The target is a DUF3052 domain-containing protein from Streptomyces.

Target sequence: MSDCGDRLGFTRGQLVLEIGEDDDVDDDVRSSIEQVIGRTLLDEDHEGEVDVVLFWFRLGDGDLADLLMDALGRLADGGRVLLLTPNPGKPGHVDTDEIVGAAPSAGGLAAGTIAAGAWTATRLVRPTAPDARG

Starting binder sequence: SLTPREREVVDLFYELRRRYEGRITEEHLPEIRREIARRGYGGMTEEEFLYYYELYQRYRAKERIARYARFFGLERFFRRFR

Computed backbone of the complex, before any changes:
């Protein structure tokens, strides 16, 4: 089991909404996150605000800025989007500059990247959130 | 658009996806390739099989986009009503 959930900044008890789950997600990353938070990831049936939106996104899935705006809209105060995109050389890879450039249009701020297996995680927050540092 | 053979093989991926409880992983691929052969699609080479697998993955992408449009559109709408 990787230490990815700890490195990604998850803490016990967080509500984590997973978007974009499909055949290609990294099961070790998902399991590591669930292990840290102590519960299963929430799916699209969840209707409340969440602490983190875990968003698996590939180039071609749609307009990144629009989707990020929607994901940021699901957050409780102090929450974040953790955007997972395929690494360079993988199908659906998204350049980091593209993510950083889309964040302001979505009403958010990109706040660093972390390796997550064959995926790269980019942290995005709303600019007024006290927890924007991580 | 897909050729008739391409459509048939992609449809088989979807049939088998249901058998695997809604998710195809790399561990399932050898069995899927054997099932394609058993159903008379011929002695499919690994390269031919991977081509069809890529076509299936493109359909998965289309399904994700449709799901995003339905889910996030409703959430954005309800958020505006507060």
């Amino acid at each position: 089991m990787s230490d990815c959930g700890d490195r990604l900044g998850f803490t016990r008890g967080q509500l984590v909404l997973e978007i974009g789950e499909d055949d290609d997600v990294d099961d070790d990353v998902r399991s590591s996150i669930e292990q840290v938070i102590g519960r299963t990831l929430l799916d699209e049936d969840h209707e409340g605000e969440v602490d983190v939106v875990l968003f698996w996104f590939r180039l071609g899935d749609g307009d990144l800025a629009d989707l990020l705006m929607d994901a940021l809209g699901r957050l409780a105060d102090g929450g974040r989007v953790l955007l997972l995109t395929p690494n360079p050389g993988k199908p659906g890879h998204v350049d980091t500059d593209e993510i950083v450039g889309a964040a302001p249009s979505a009403g958010g701020l990109a706040a660093g990247t972390i390796a997550a297996g064959a995926w790269t995680a980019t942290r995005l927050v709303r600019p007024t959130a006290p927890d924007a540092r991580g | 658009s897909l050729t008739p053979r391409e459509r048939e093989v992609v449809d088989l991926f979807y049939e088998l996806r249901r058998r695997y409880e809604g998710r195809i992983t790399e561990e399932h691929l050898p069995e899927i390739r054997r099932e394609i052969a058993r159903r008379g699609y011929g002695g499919m080479t690994e390269e031919e099989f991977l081509y069809y697998y890529e076509l299936y993955q493109r359909y998965r992408a289309k399904e994700r986009i449709a799901r995003y449009a339905r889910f996030f559109g409703l959430e954005r709408f309800f958020r505006r009503f507060r």

All structures and outcomes here come from prediction rather than measurement.

Trial 1 combines R17K and R23D. Binder R17 forms salt bridges with target D22 and D23, and binder R23 with target E21 and D27. With both substitutions in place, the binder is predicted to fall far short of the starting design, which remains the incumbent. No reliable binding geometry emerges. A carboxylate at position 23 plausibly repels this acidic loop, although R17K may contribute.

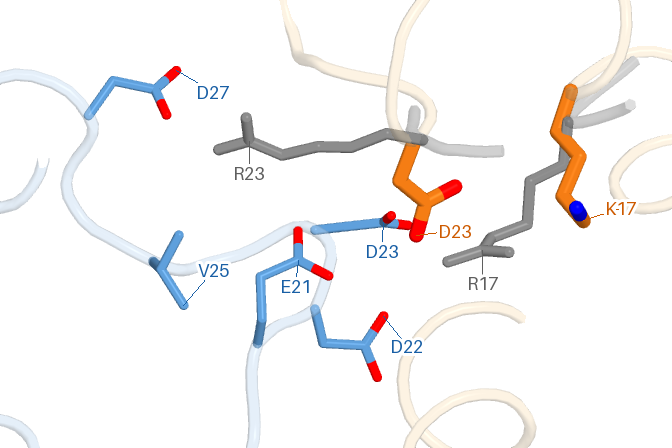
R23D and R17K overlaid on the earlier pose, with old side chains gray, new ones orange, and target E21, D22, D23 and D27 blue. Dashes in these pictures mark polar contacts in a single prediction; the text follows the consensus of the predictions, so the two can differ.

Trial 2 pairs I24W with E75K. Binder I24 makes a backbone hydrogen bond to target D23, and binder E75 forms a salt bridge with target R74. Together the substitutions severely compromise predicted affinity. The complex cannot be modelled with confidence. Lysine may repel R74, and tryptophan may crowd the binder's loop.

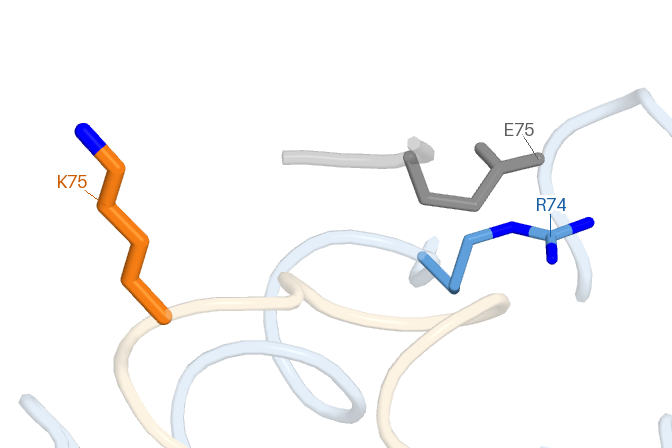
E75K overlaid on the earlier pose, beside target R74.

Trial 3 makes L50Q and F71A in helix 3. Binder L50 has no persistent target contact, while F71 rests against target I19, E44 and R74. The pair improves predicted affinity and is carried forward. The alanine touches target E44 and makes a backbone hydrogen bond to R74. Binder R70 now reaches target E44 and D45, and binder F72 meets target R74, which binder E75 releases. A smaller side chain may let the helix settle differently, though L50Q could also matter.

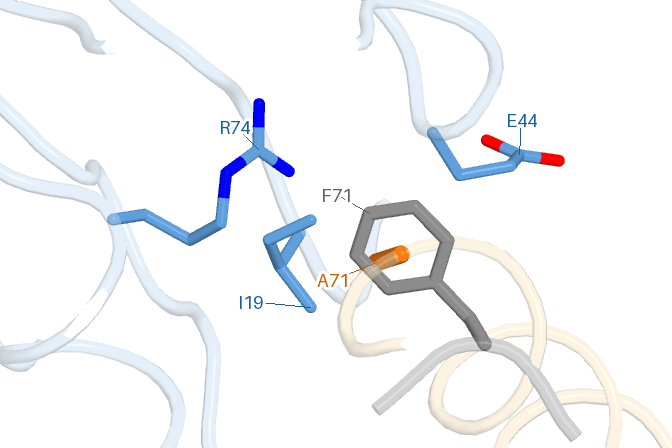
F71A with target I19, E44 and R74.

Trial 4 introduces Y68R and A71D. Binder Y68 lies against target I19, F55 and L67 and hydrogen-bonds to D61; binder A71 meets target E44 and R74. This variant counts as a loss for predicted binding. The arginine keeps only the contact with target L67, while the aspartate touches target I19 and sits near E44. Lost aromatic packing and charge repulsion are both likely costs.

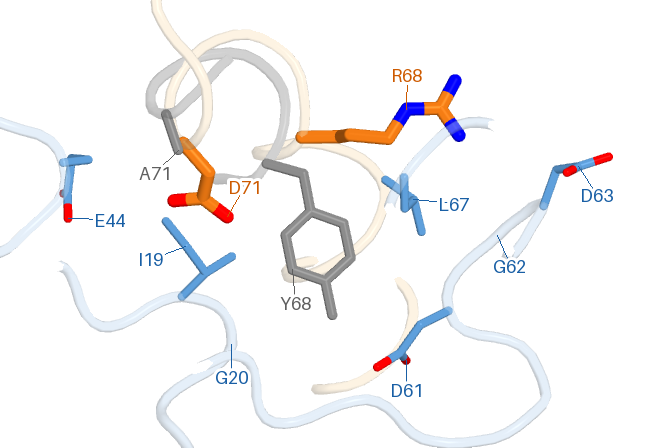
Y68R and A71D with target I19, E44, D61 and L67.

Trial 5 tests I24V and R64T. Binder I24 bonds through its backbone to target D23, and R64, in helix 3, forms salt bridges with target D22 and D61. With these changes, the binder is predicted to underperform the incumbent. Valine preserves the backbone bond, but threonine offers only a hydrogen bond to D22, probably a poor replacement for a long cation spanning both carboxylates.

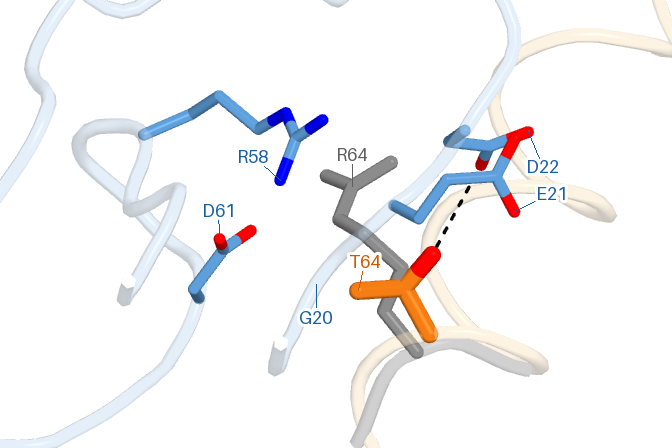
R64T with target D22, R58 and D61.

Trial 6 combines T25K and R70V. Binder loop residue T25 only grazes target D23, while binder R70 touches target E44 and pairs with D45. The substitutions give an improved predicted affinity, and both enter the incumbent. The lysine hydrogen-bonds to the backbone of target D23 and V25 and forms a salt bridge with D27; the valine retains contact with E44. The added loop contacts plausibly outweigh the lost bridge.

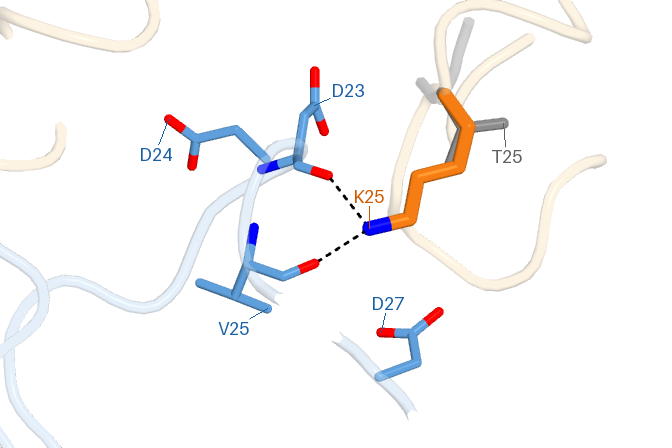
T25K with target D23, D24, V25 and D27.

Trial 7 makes I24G and K25I. Both old residues hydrogen-bond to target D23, and the lysine also engages target V25 and D27. The pair weakens predicted affinity. Both new residues make backbone bonds to D23, and isoleucine leans on target D23 and D24, but the lysine's salt bridge is gone. Binder R23 also loses target E21, D22 and D23. Lost charge and a more flexible loop could each be responsible.

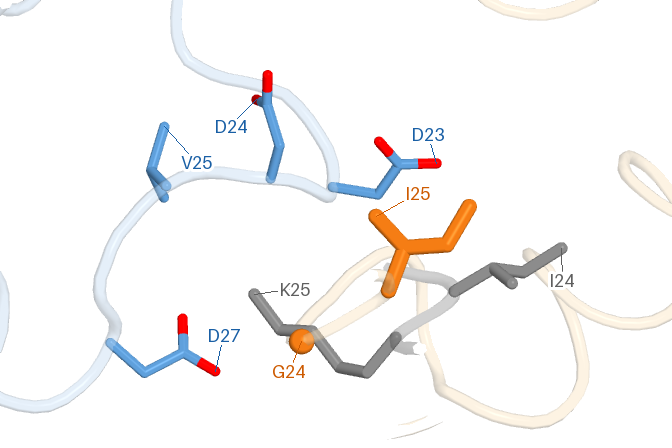
K25I and I24G with target D23, D24, V25 and D27.

Trial 8 pairs R23K with R60G. Binder R23 bridges target E21 and D27, and binder R60 forms a salt bridge with target D22. The result is a heavy loss for predicted binding. Lysine keeps both bridges, whereas glycine scarcely reaches D22, and binder R17 loses its own bridge to that residue. This suggests that R60G, which removes a charge and may destabilize helix 3, is costly, but its effect is not isolated.

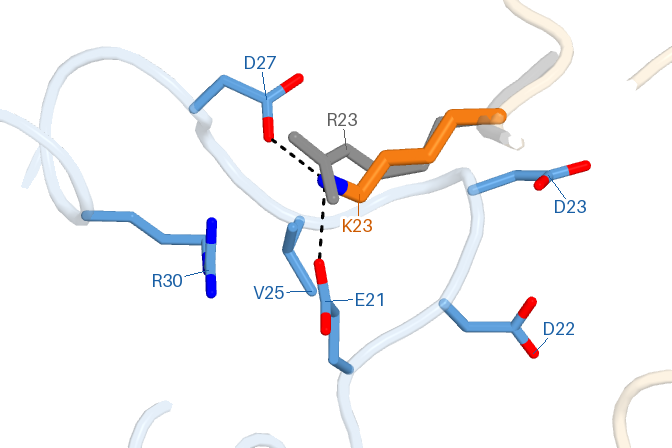
R23K with target E21, D22, D23, D27 and R30.

Trial 9 introduces R18P in helix 1 and Y59Q in helix 3. Neither old residue contacts the target consistently. With both in place, the binder is predicted to outbind the incumbent, and replaces it. The new residues also lack lasting contacts. Binder A71 gains target I19, and binder R17 loses its bridge to target D22, but these shifts do not explain the improvement.

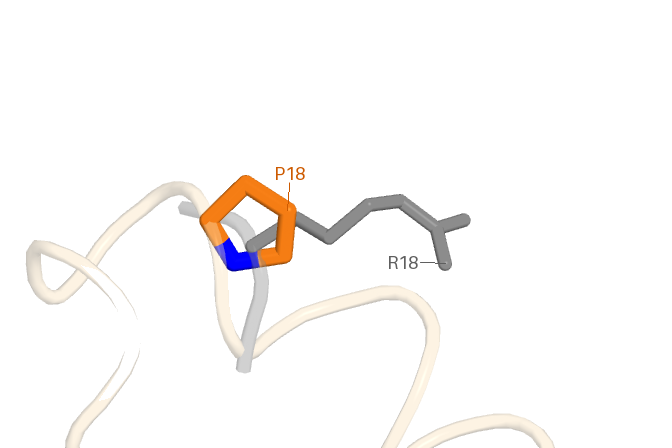
R18P, with no target residue near enough to draw.

Trial 10 tests A71R and R79A. Binder A71 contacts target I19, E44 and R74; R79, in helix 4, touches target M69 and pairs with D70. Introduced together, they compromise predicted affinity. The new arginine hydrogen-bonds to the backbone of target E44 and H46 but approaches target R74, while the new alanine holds no contact. Repulsion and the missing salt bridge may both contribute.

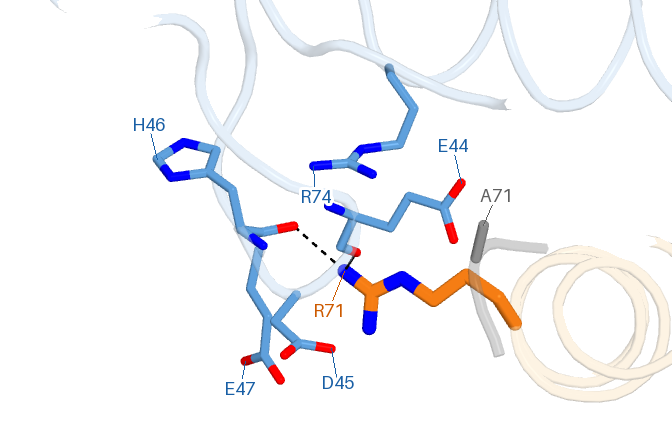
A71R with target E44, H46 and R74, the old binder overlaid on the new pose.

Trial 11 combines R60N and A71K. Binder R60 pairs with target D22, and binder A71 sits against target I19 and E44. These substitutions sharply weaken predicted affinity. Asparagine makes a hydrogen bond in place of the salt bridge, and lysine touches only target E44, which binder R67 and V70 no longer contact. Position 60 probably needs its charge, and position 71 may have little room.

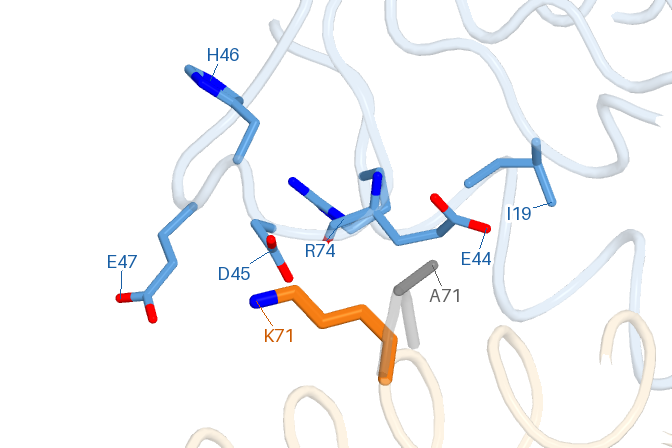
A71K with target I19, E44 and R74.

Trial 12 makes R64A and V70N. Binder R64 bridges target D22 and D61, and binder V70 rests on target E44. This variant is a major setback for predicted binding. Its placement on the target is uncertain, so new contacts cannot be assigned. Removing the arginine's salt bridges is a plausible cause, consistent with trial 5, though V70N may add to it.

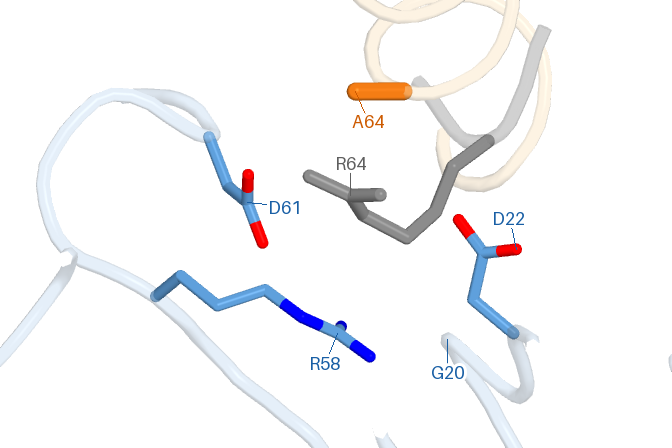
R64A with target G20, D22, R58 and D61.

Trial 13 pairs I24L with I65R. Binder I24 bonds to target D23, and I65, in helix 3, touches target D61. With these substitutions, the binder is predicted to roughly match the incumbent, which is retained. Both contacts persist, and the arginine forms no salt bridge. Apparently, placing a positive charge beside an acid does not guarantee a gain.

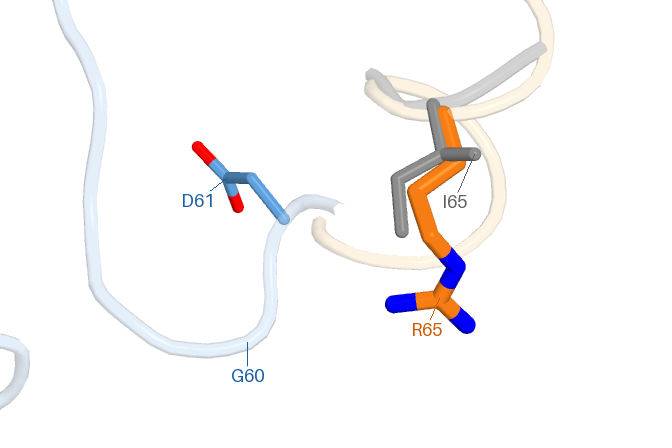
I65R with target G60 and D61.

Trial 14 introduces I24K and K25H. Binder I24 bonds to target D23, and binder K25 to target D23, V25 and D27. The resulting predicted affinity is greatly reduced. Position 24 loses its contact, histidine merely rests against D23, and binder R23 again loses its bridge to target E21. Moving the lysine back one position seemingly fails to preserve the loop's geometry.

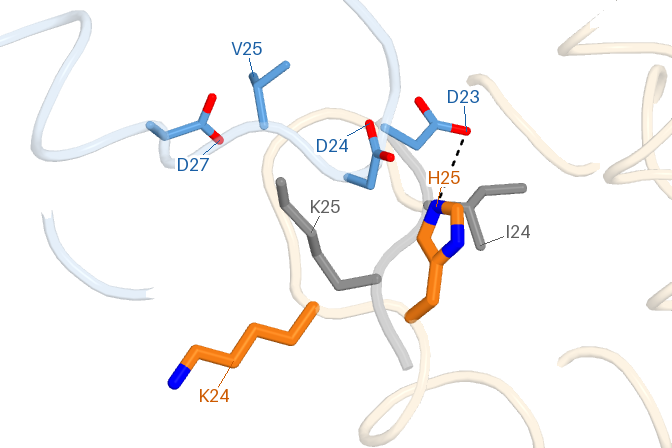
K25H and I24K with target D23, D24, V25 and D27.

Trial 15 tests E21G and V70R. The binder's own E21, in a loop, has no regular target contact, while binder V70 touches target E44. The pair leaves predicted affinity about as it is, and the incumbent stays. Glycine gains no contact, and arginine forms salt bridges with target E44 and D45. These may barely repay the cost of shedding water and immobilizing a long side chain.

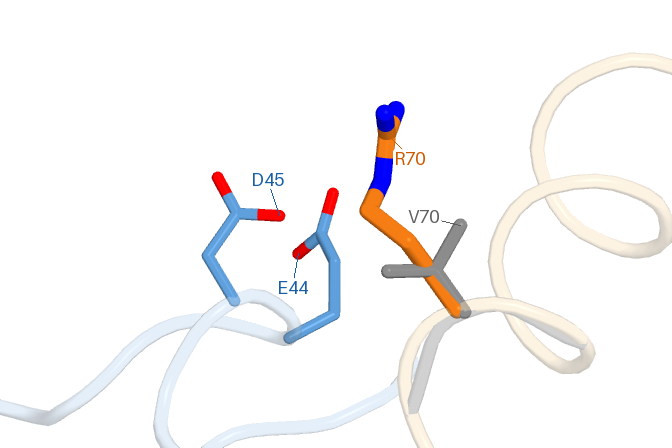
V70R with target E44 and D45.

Trial 16 combines R23W and Y56R. Binder R23 bridges target E21 and D27, and Y56, in helix 3, hydrogen-bonds to target D23. The combination rates as a large loss for predicted binding. Tryptophan only brushes D23, while the new arginine forms a salt bridge with it. That bridge probably cannot replace the network lost at position 23.

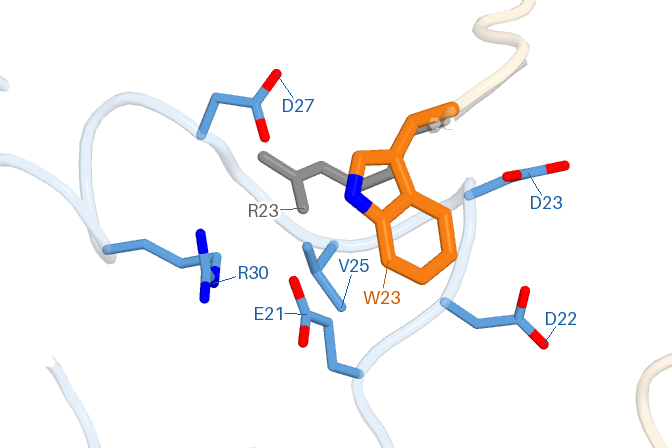
R23W with target E21, D22, D23 and D27.

Trial 17 makes I24N and F72K. Binder I24 bonds to target D23, and F72, in helix 3, nestles among target I19, L67, D70, A71 and R74. With both in place, the binder is predicted to trail the incumbent by a wide margin. No dependable model of the complex results. Burying a charge in this partly nonpolar patch is a likely penalty, although I24N may also disturb the loop.

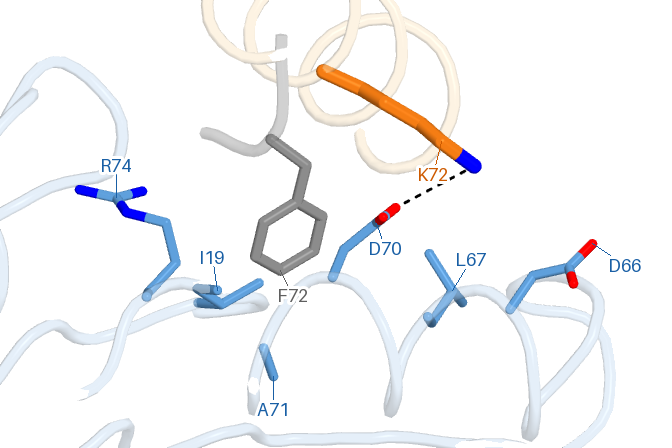
F72K with target I19, L67, D70, A71 and R74.

The best design of the series carries R18P, T25K, L50Q, Y59Q, R70V and F71A. It is predicted to bind far better than the start, and its interface is modelled with confidence.

Final binder sequence: SLTPREREVVDLFYELRPRYEGRIKEEHLPEIRREIARRGYGGMTEEEFQYYYELYQRQRAKERIARYAVAFGLERFFRRFR

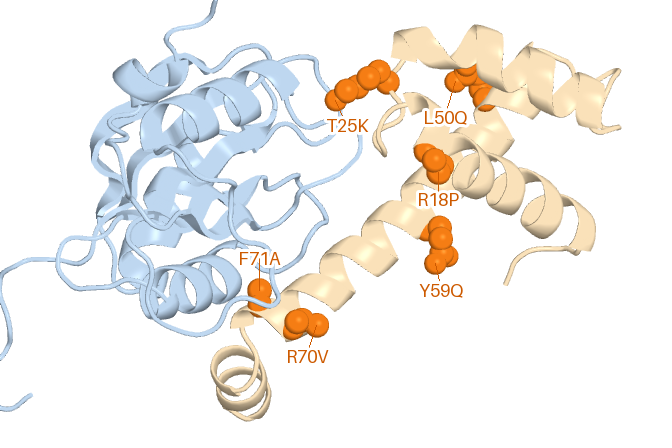
The whole final complex, with the target pale blue, the binder pale orange, and side chains that differ from the start as orange spheres.

The predictions favor a binder that joins well-placed positive charges to aromatic packing, although paired substitutions leave each residue's share an inference. The target's acidic stretch from E21 to D27 calls for long cationic side chains, supplied by binder R17, R23, K25, R60 and R64, with R64 also reaching target D61. Binder Y56 and the backbone at position 24, where isoleucine or leucine serves, add hydrogen bonds to target D23. The nonpolar patch of target I19, F55 and L67 suits aromatic residues at binder positions 68 and 72, with a small alanine at 71. Binder R79 extends the interface to target M69 and D70, while binder position 70 accepts valine or arginine.

The predictions disfavor removing or reversing the charges at binder positions 23, 25, 60 and 64, and placing charged residues at 68, 71 or 72. Additional salt bridges to target E44 and D45 bring no evident benefit.